# Fitting a helical minibinder to Biomphalaria POP5

A phenylalanine on one of the target's helices marked this site, lying against a phenylalanine and a methionine from the middle helix of a 72-residue minibinder. The target was ribonuclease P/MRP protein subunit POP5 from Biomphalaria, possibly just one domain of it.

Target sequence: MVRFKNRYALCEVIVPGQENSSINFTKSKLYRAIKQSIISNHGDYGIGALDQSLRVIYINTGTRIVLIRAERKYFHMVTSAIIFIRKIGLHDVIFKTLHVGGSIRQCFKFLIKYHQKSFPSMYQSCQTEDDKIKVLESIIDACDTSTSVKALMDKIS

Starting binder: GEATVRDVFEEPFEELSPGMSPAQRRVFRAKLMMMAELIEQMLRGPDGDDGALTAEERRRWERLLRRAARRQ

Computed backbone of the complex, before any changes:
């Protein structure tokens, strides 16, 4: 049985030239930037279609991760519009869509798996002992992922 | 008291971070803290419809939290 559902865009926000700094995004600043881009690209029809469903669900300023919700029927307007966002406040930005999911849970699980892939490269550069590998595996297992640290390390080597 | 998801990640951070550069350490910490935040949001249950853990996932986290609490 098919019902109306939301879709979620999990995005990384890139600030050219400032890869290590936090960005002071608020949900309201991001929401307004998305609305302005929808108006520019899809007109009054686009914003009228999305007004009740468009929402910024999650922001992490330290990792520059955002999660954007919209109704499935009109979601393509969001994913296209965010490509054209060039500024939030005084900062030049680029949105990179990492994943489109059907639920917040799917997106959070993806995000945990996405970031755990960087741990083996950090481990490899540090020459971590076998006991420390077991500790990393316990983090990954605790985050309910199917990927083991050894499998990730083998892919990197 | 009760342990948090952040407490579960404390030991891995302390074990691995001394071998990292200051920049690597900052990135590692930010990622662990974000993962802890996401998991804690999911542990709060189904108030947002889409954020709940399964019963098995919740039981697994409850065991890990009890272990972390005993180590304190």
């Amino acid at each position: 049985m098919v019902r109306f559902k939301n879709r979620y865009a999990l995005c990384e926000v890139i600030v050219p030239g400032q890869e290590n700094s936090s960005i002071n995004f608020t949900k309201s600043k991001l929401y307004r930037a998305i609305k302005q881009s929808i108006i520019s690209n899809h007109g009054d029809y686009g914003i009228g279609a999305l007004d009740q469903s468009l929402r910024v669900i999650y922001i992490n300023t330290g990792t520059r991760i955002v999660l954007i919700r919209a109704e499935r029927k009109y979601f393509h307007m969001v994913t296209s519009a965010i490509i054209f966002i060039r500024k939030i406040g005084l900062h030049d930005v680029i949105f990179k869509t990492l994943h489109v999911g059907g639920s917040i849970r799917q997106c959070f699980k993806f995000l945990i798996k996405y970031h755990q892939k960087s741990f083996p490269s950090m481990y490899q550069s540090c020459q971590t002992e076998d006991d420390k590998i077991k500790v990393l595996e316990s983090i990954i297992d605790a985050c309910d992922t199917s990927t083991s640290v050894k499998a990730l390390m083998d892919k990197i080597s | 008291g009760e342990a948090t998801v952040r407490d579960v990640f404390e030991e891995p951070f302390e074990e691995l971070s001394p071998g990292m550069s200051p920049a690597q350490r900052r990135v590692f910490r930010a990622k662990l803290m974000m993962m802890a935040e996401l998991i804690e949001q999911m542990l709060r249950g189904p108030d947002g419809d889409d954020g709940a853990l399964t019963a098995e996932e919740r039981r697994r986290w409850e065991r890990l939290l009890r272990r972390a609490a005993r180590r304190q």

Nothing here was measured: the structures were predicted, and each effect came from comparing computed assessments of the interface. Every change was made to the best binder so far, called the incumbent.

## The middle helix near target H115

The first design made the change K31Q. Binder K31 had rested against target H115 and hydrogen-bonded to S118. The variant was predicted to be a weaker binder than the incumbent. It could not be placed reliably, so it was only an inference that glutamine lacked the necessary reach or charge.

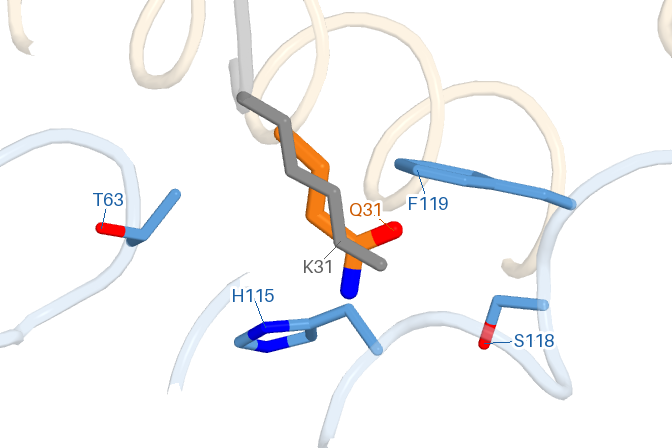
K31Q with the old side chain in gray, the new one in orange, and target T63, H115, S118 and F119 in blue. Here and below, any dashes link polar atoms that lie close in one sampled model; the text goes by what most predictions agree on, which may be fewer bonds.

Next came A30Y with M34T. Binder A30 had grazed target T63, while M34 had nestled among target N60, T63, I65, L111 and H115. The pair was computed to be affinity-reducing. No dependable complex emerged; threonine may have underfilled methionine's place, or tyrosine may have crowded the target loop.

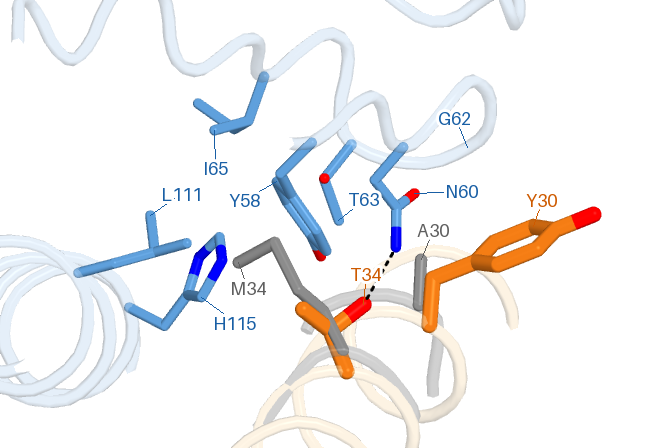
M34T and A30Y near target N60, T63, I65, L111 and H115.

## The outer helices and the target F119 patch

E15R and L64I altered the binder's first and third helices, where neither old residue had a steady partner. With both made, predicted binding was greatly improved, and this design became the incumbent. The binder shifted, bringing R15 against target V135 and I64 against target A142. Binder L16 also reached target Y123, and binder R60 formed a salt bridge and a hydrogen bond to the backbone at target D141. Fuller engagement of the outer helices probably explained the gain, though neither change could be credited alone.

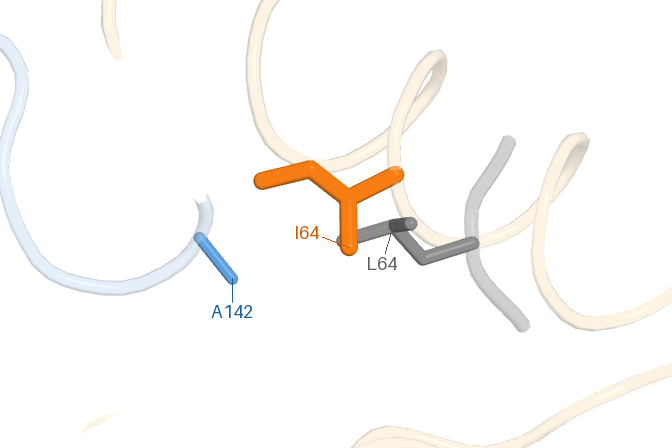
L64I beside target A142.

F28D was paired with R71A. Binder F28 had covered target F119 and M122, whereas R71 had no lasting contact. The variant was modelled as a weaker binder than the incumbent. D28 kept M122 but lost F119, A71 stayed unengaged, and the first helix traded contacts at target V135, I139 and C143 for others at M122 and C126. A carboxylate was probably a poor substitute for a ring on this hydrophobic patch, although its effect was not isolated.

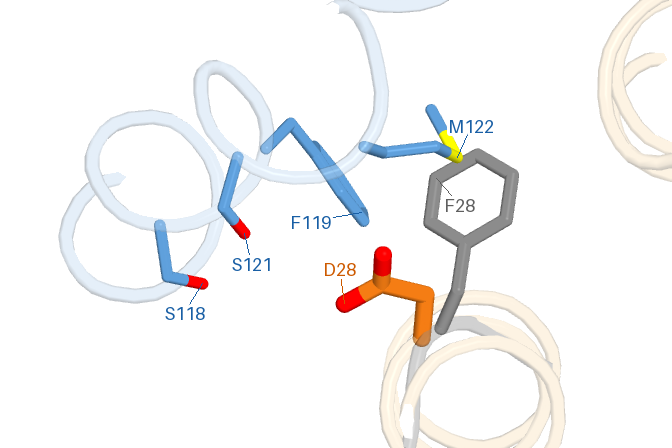
F28D with target S118, F119, S121 and M122.

## The third helix near target R105 and A142

R15D and E57Y came together. Binder R15 had touched target V135, and E57 had formed salt bridges with target R105 and K109. The prediction was strongly affinity-reducing. There was no trustworthy placement, but tyrosine could not have kept those bridges, and aspartate offered little to a valine.

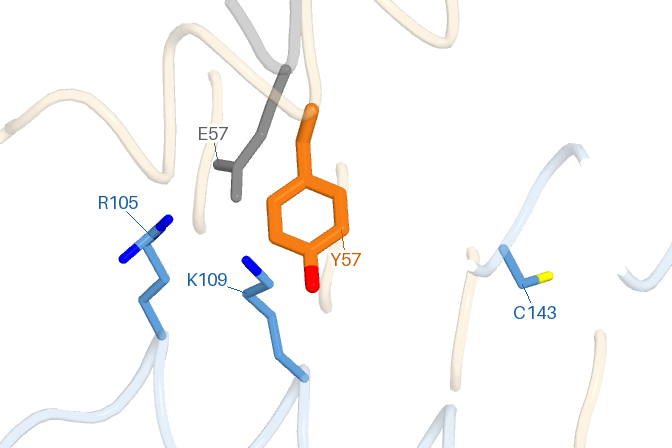
E57Y, laid onto the earlier design's pose, with target R105, K109 and C143.

Another design combined A52D, where the binder's loop had brushed target R105, with W61L, where tryptophan had leaned on target A142. With these changes, binding was expected to be severely compromised. D52 still only skimmed R105, L61 had no steady partner, and the binder shifted, losing contacts with target I112, Y123 and C143. Leucine may have been too short to replace the indole, but the aspartate could also have contributed.

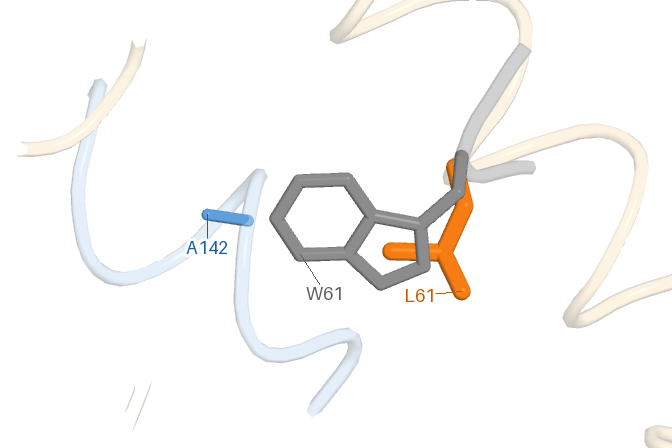
W61L beside target A142.

E57Y was then made alone, again removing the acid paired with target R105 and K109. This variant was a weaker predicted binder than the incumbent. Y57 met target T145 and hydrogen-bonded to the backbone of C143, while binder D50 picked up K109. The middle helix, however, lost contacts with target Y58 and I112. The new interactions apparently did not repay the lost ones, and the steeper fall with R15D included suggested that aspartate had added its own cost.

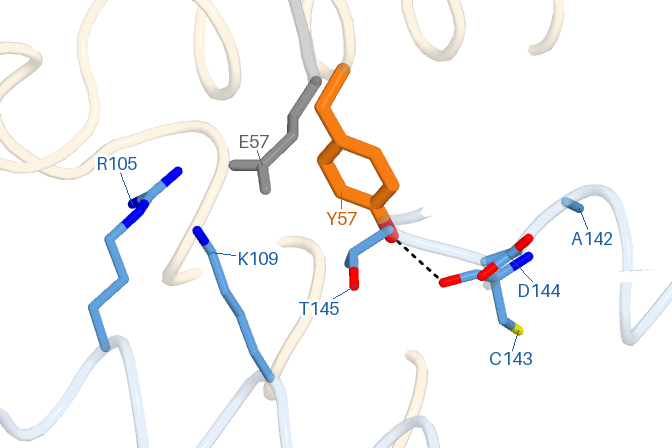
E57Y among target R105, K109, C143, D144 and T145.

## The first and middle helices

L16N and M35Q made two hydrophobic positions polar. Binder L16 had lain against target Y123, and M35 against target I112, Q116 and F119. The pair was computed to be sharply affinity-reducing. N16 had no stable contact, Q35 kept I112 and F119, and the first helix lost its hold on target V135 and I139. Amides are costly to bury without hydrogen-bond partners, so either change could have hurt.

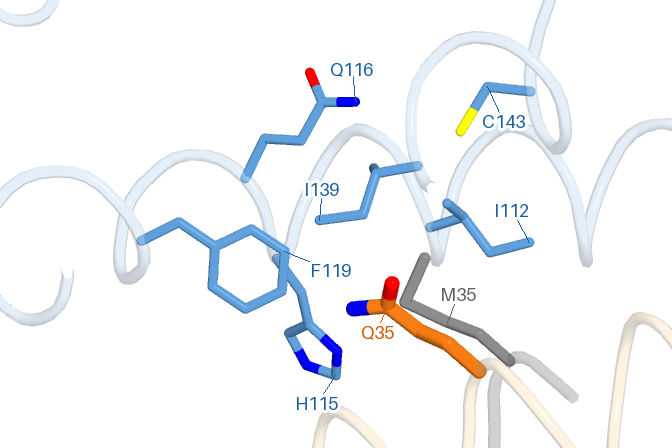
M35Q with target I112, H115, Q116 and F119.

R15I replaced the arginine resting on target V135. With it, predicted binding was essentially untouched, and the incumbent kept R15. I15 retained V135 and added target D131 and K134, while contacts elsewhere came and went. This suggested that arginine's aliphatic stem mattered more than its charge, which also fit the apparent cost of aspartate.

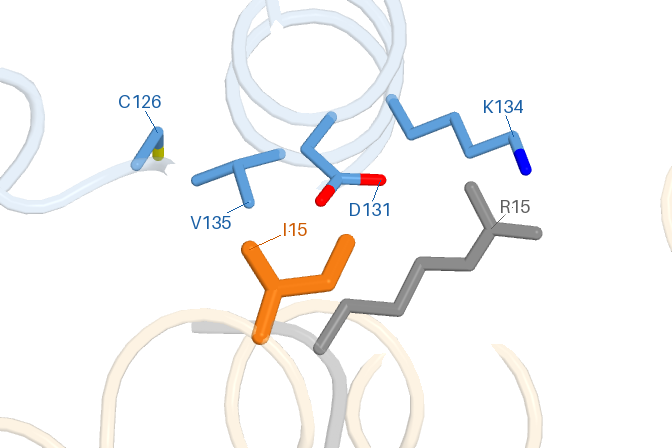
R15I near target C126, D131, K134 and V135.

K31Y put a ring where the incumbent's lysine lay along target H115 and F119. The variant was predicted to be a far weaker binder. Y31 still touched both, but the binder moved, gaining middle-helix contacts at target Y58 and F108 while losing first-helix contacts at V135, I139 and C143. Accommodating the rigid ring probably disturbed the wider fit.

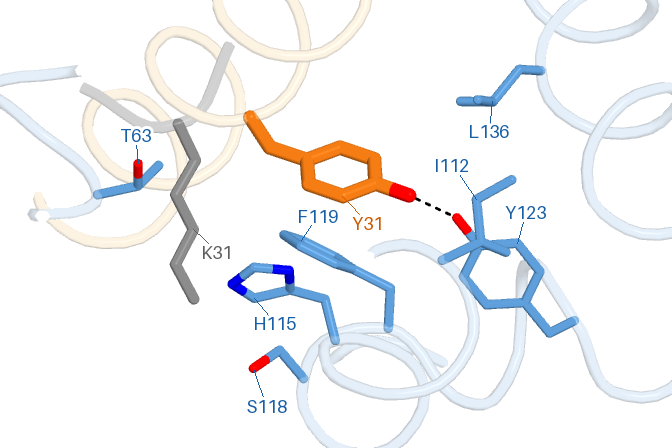
K31Y with target H115, S118, F119 and Y123.

## Charged positions and the middle helix's face

E57R reversed the charge that had faced target R105 and K109. It was modelled as affinity-reducing. R57 found a salt bridge with target D144 but sat close to the positive K109, and binder R60 lost its bridge to target D141. Repulsion and the lost pairings probably outweighed the new one.

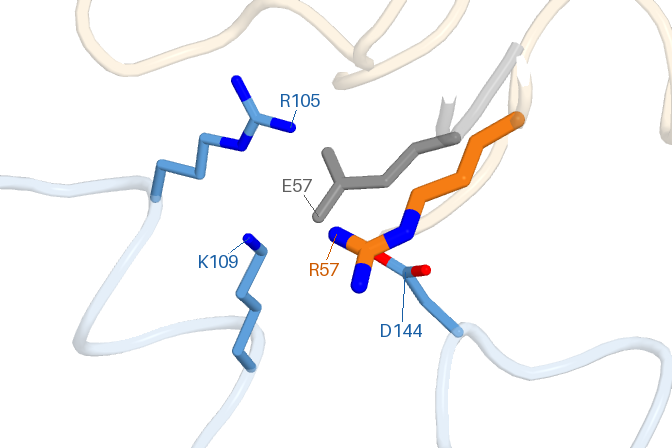
E57R with target R105, K109 and D144.

K31V shortened the side chain spanning target H115 and F119. With valine there, binding was expected to be badly compromised. No reliable arrangement was found. Valine lacks lysine's reach and charge, and its branching suits helices poorly; alongside glutamine and tyrosine, it pointed to a need for a long, flexible, positive residue.

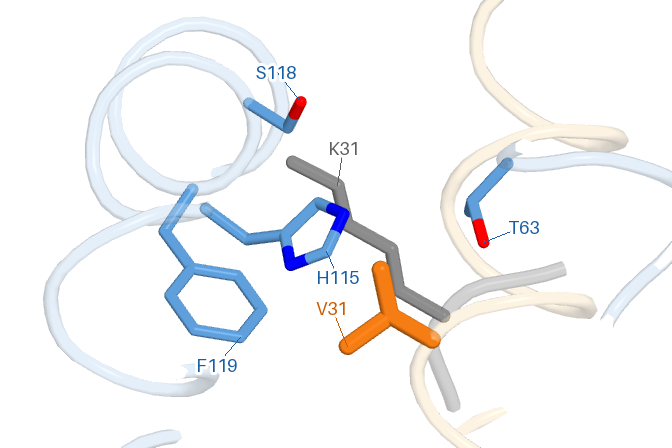
K31V near target T63, H115, S118 and F119.

A30I enlarged the alanine that had only just reached target T63. This variant was a stronger predicted binder and became the incumbent. I30 settled against target G62, although binder M34 lost touch with target I65. Glycine leaves the backbone accessible, and isoleucine plausibly covered surface that alanine could not. The earlier tyrosine had come with M34T, so it set no clear size limit.

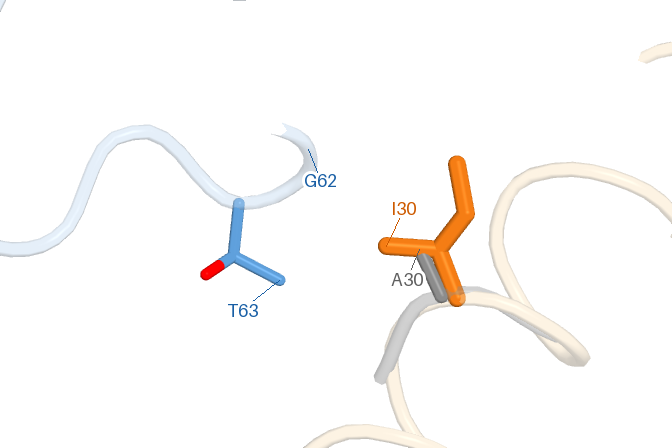
A30I beside target G62 and T63.

M20Y and L38W introduced two aromatics. Binder M20, in a loop, had touched target M122, and L38 had sat among target Y58, F108, L111 and I112. The computed effect was strongly affinity-reducing. No convincing complex resulted. Tryptophan may have overfilled leucine's pocket, though a cost from the tyrosine could not be excluded.

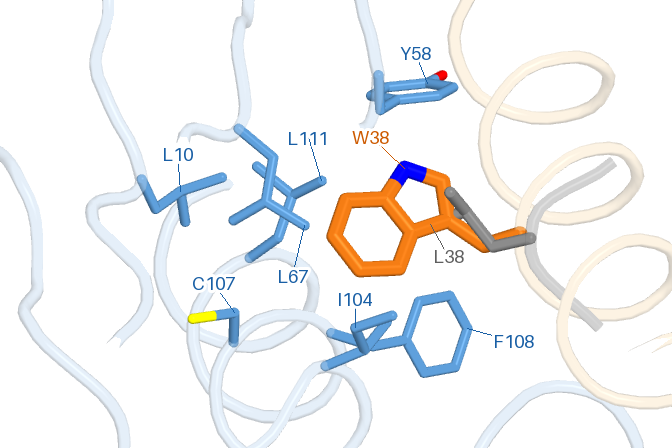
L38W among target Y58, I104, F108 and L111.

E57K replaced the glutamate that bridged target R105 and K109 while lying near the acidic D144. With lysine there, predicted binding was heavily compromised. The binder could not be positioned with confidence. As with tyrosine and arginine, the likely problem was removing the acid from two basic partners, here with added repulsion.

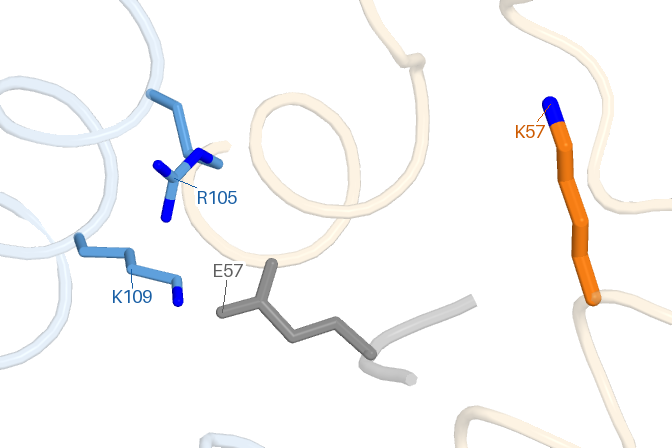
E57K, laid onto the earlier design's pose, with target R105 and K109.

K31N was combined with M35V. Binder K31 had contacted target H115, F119 and M122 and hydrogen-bonded to S118; M35 had contacted target I112, Q116 and F119. The variant was modelled as a much weaker binder than the incumbent. Its placement was uncertain, but both shorter side chains may have failed to reach the target helix, and their effects could not be separated.

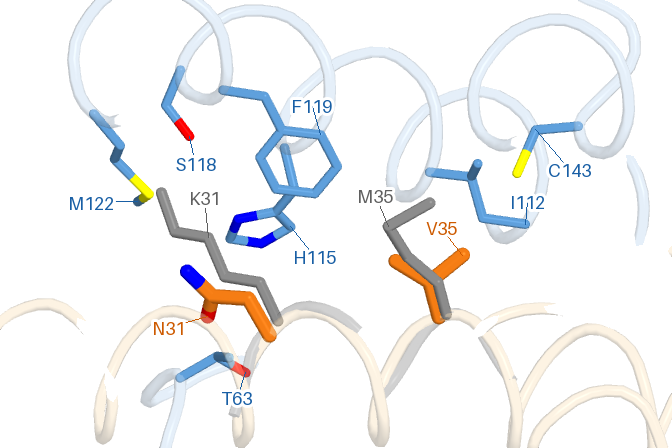
K31N and M35V, laid onto the earlier design's pose, with target I112, H115, S118, F119 and M122.

## The loop after the middle helix

G45A added a methyl group at a binder loop position with no steady target contact. It was predicted to be affinity-enhancing and was kept. A45 had no steady partner either, so contacts did not explain the gain. Alanine may have restricted the loop to a more suitable shape.

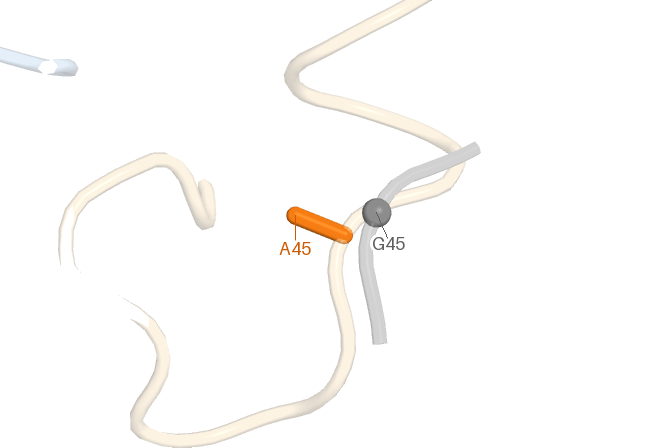
G45A, with no target residue close enough to be drawn.

## The whole interface

The best design carried E15R, A30I, G45A and L64I, and was predicted to bind far better than the start, with a confidently modelled interface.

Final binder: GEATVRDVFEEPFERLSPGMSPAQRRVFRIKLMMMAELIEQMLRAPDGDDGALTAEERRRWERILRRAARRQ

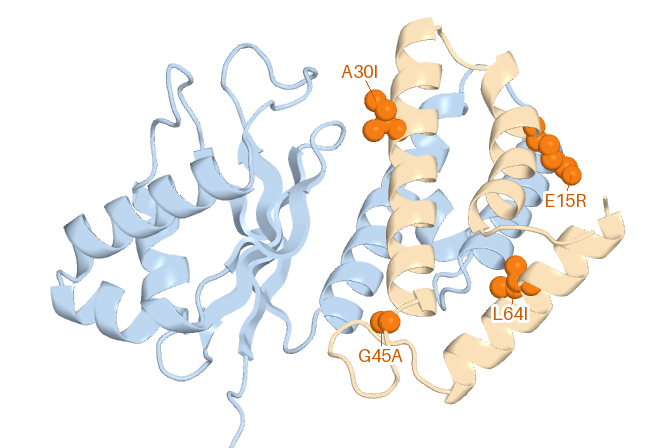
The final complex, with the target pale blue, the binder pale orange and side chains that differ from the start as orange spheres.

The predictions favored a hydrophobic middle helix: binder F28 on target F119 and M122, I30 on target G62, M34 between target T63 and H115, M35 on target I112 and F119, and L38 among target Y58, F108 and L111. Flanking it were binder L16 on target Y123 and W61 on target A142 and C143. Of these positions, only 30 was changed alone, so the other preferences were less certain.

Among polar residues, they favored lysine at binder position 31, beside target H115 and S118, and glutamate at 57, facing target R105 and K109. Binder E37 and D50 hydrogen-bonded to target Y58 and Y8, respectively, but were never varied. Binder position 15 accepted arginine or isoleucine, and 45 preferred alanine to glycine. The predictions argued against replacing K31 or removing the charge of E57 and, more tentatively, against aspartate at 15, extra bulk at 38, and shorter or more polar side chains on the hydrophobic face.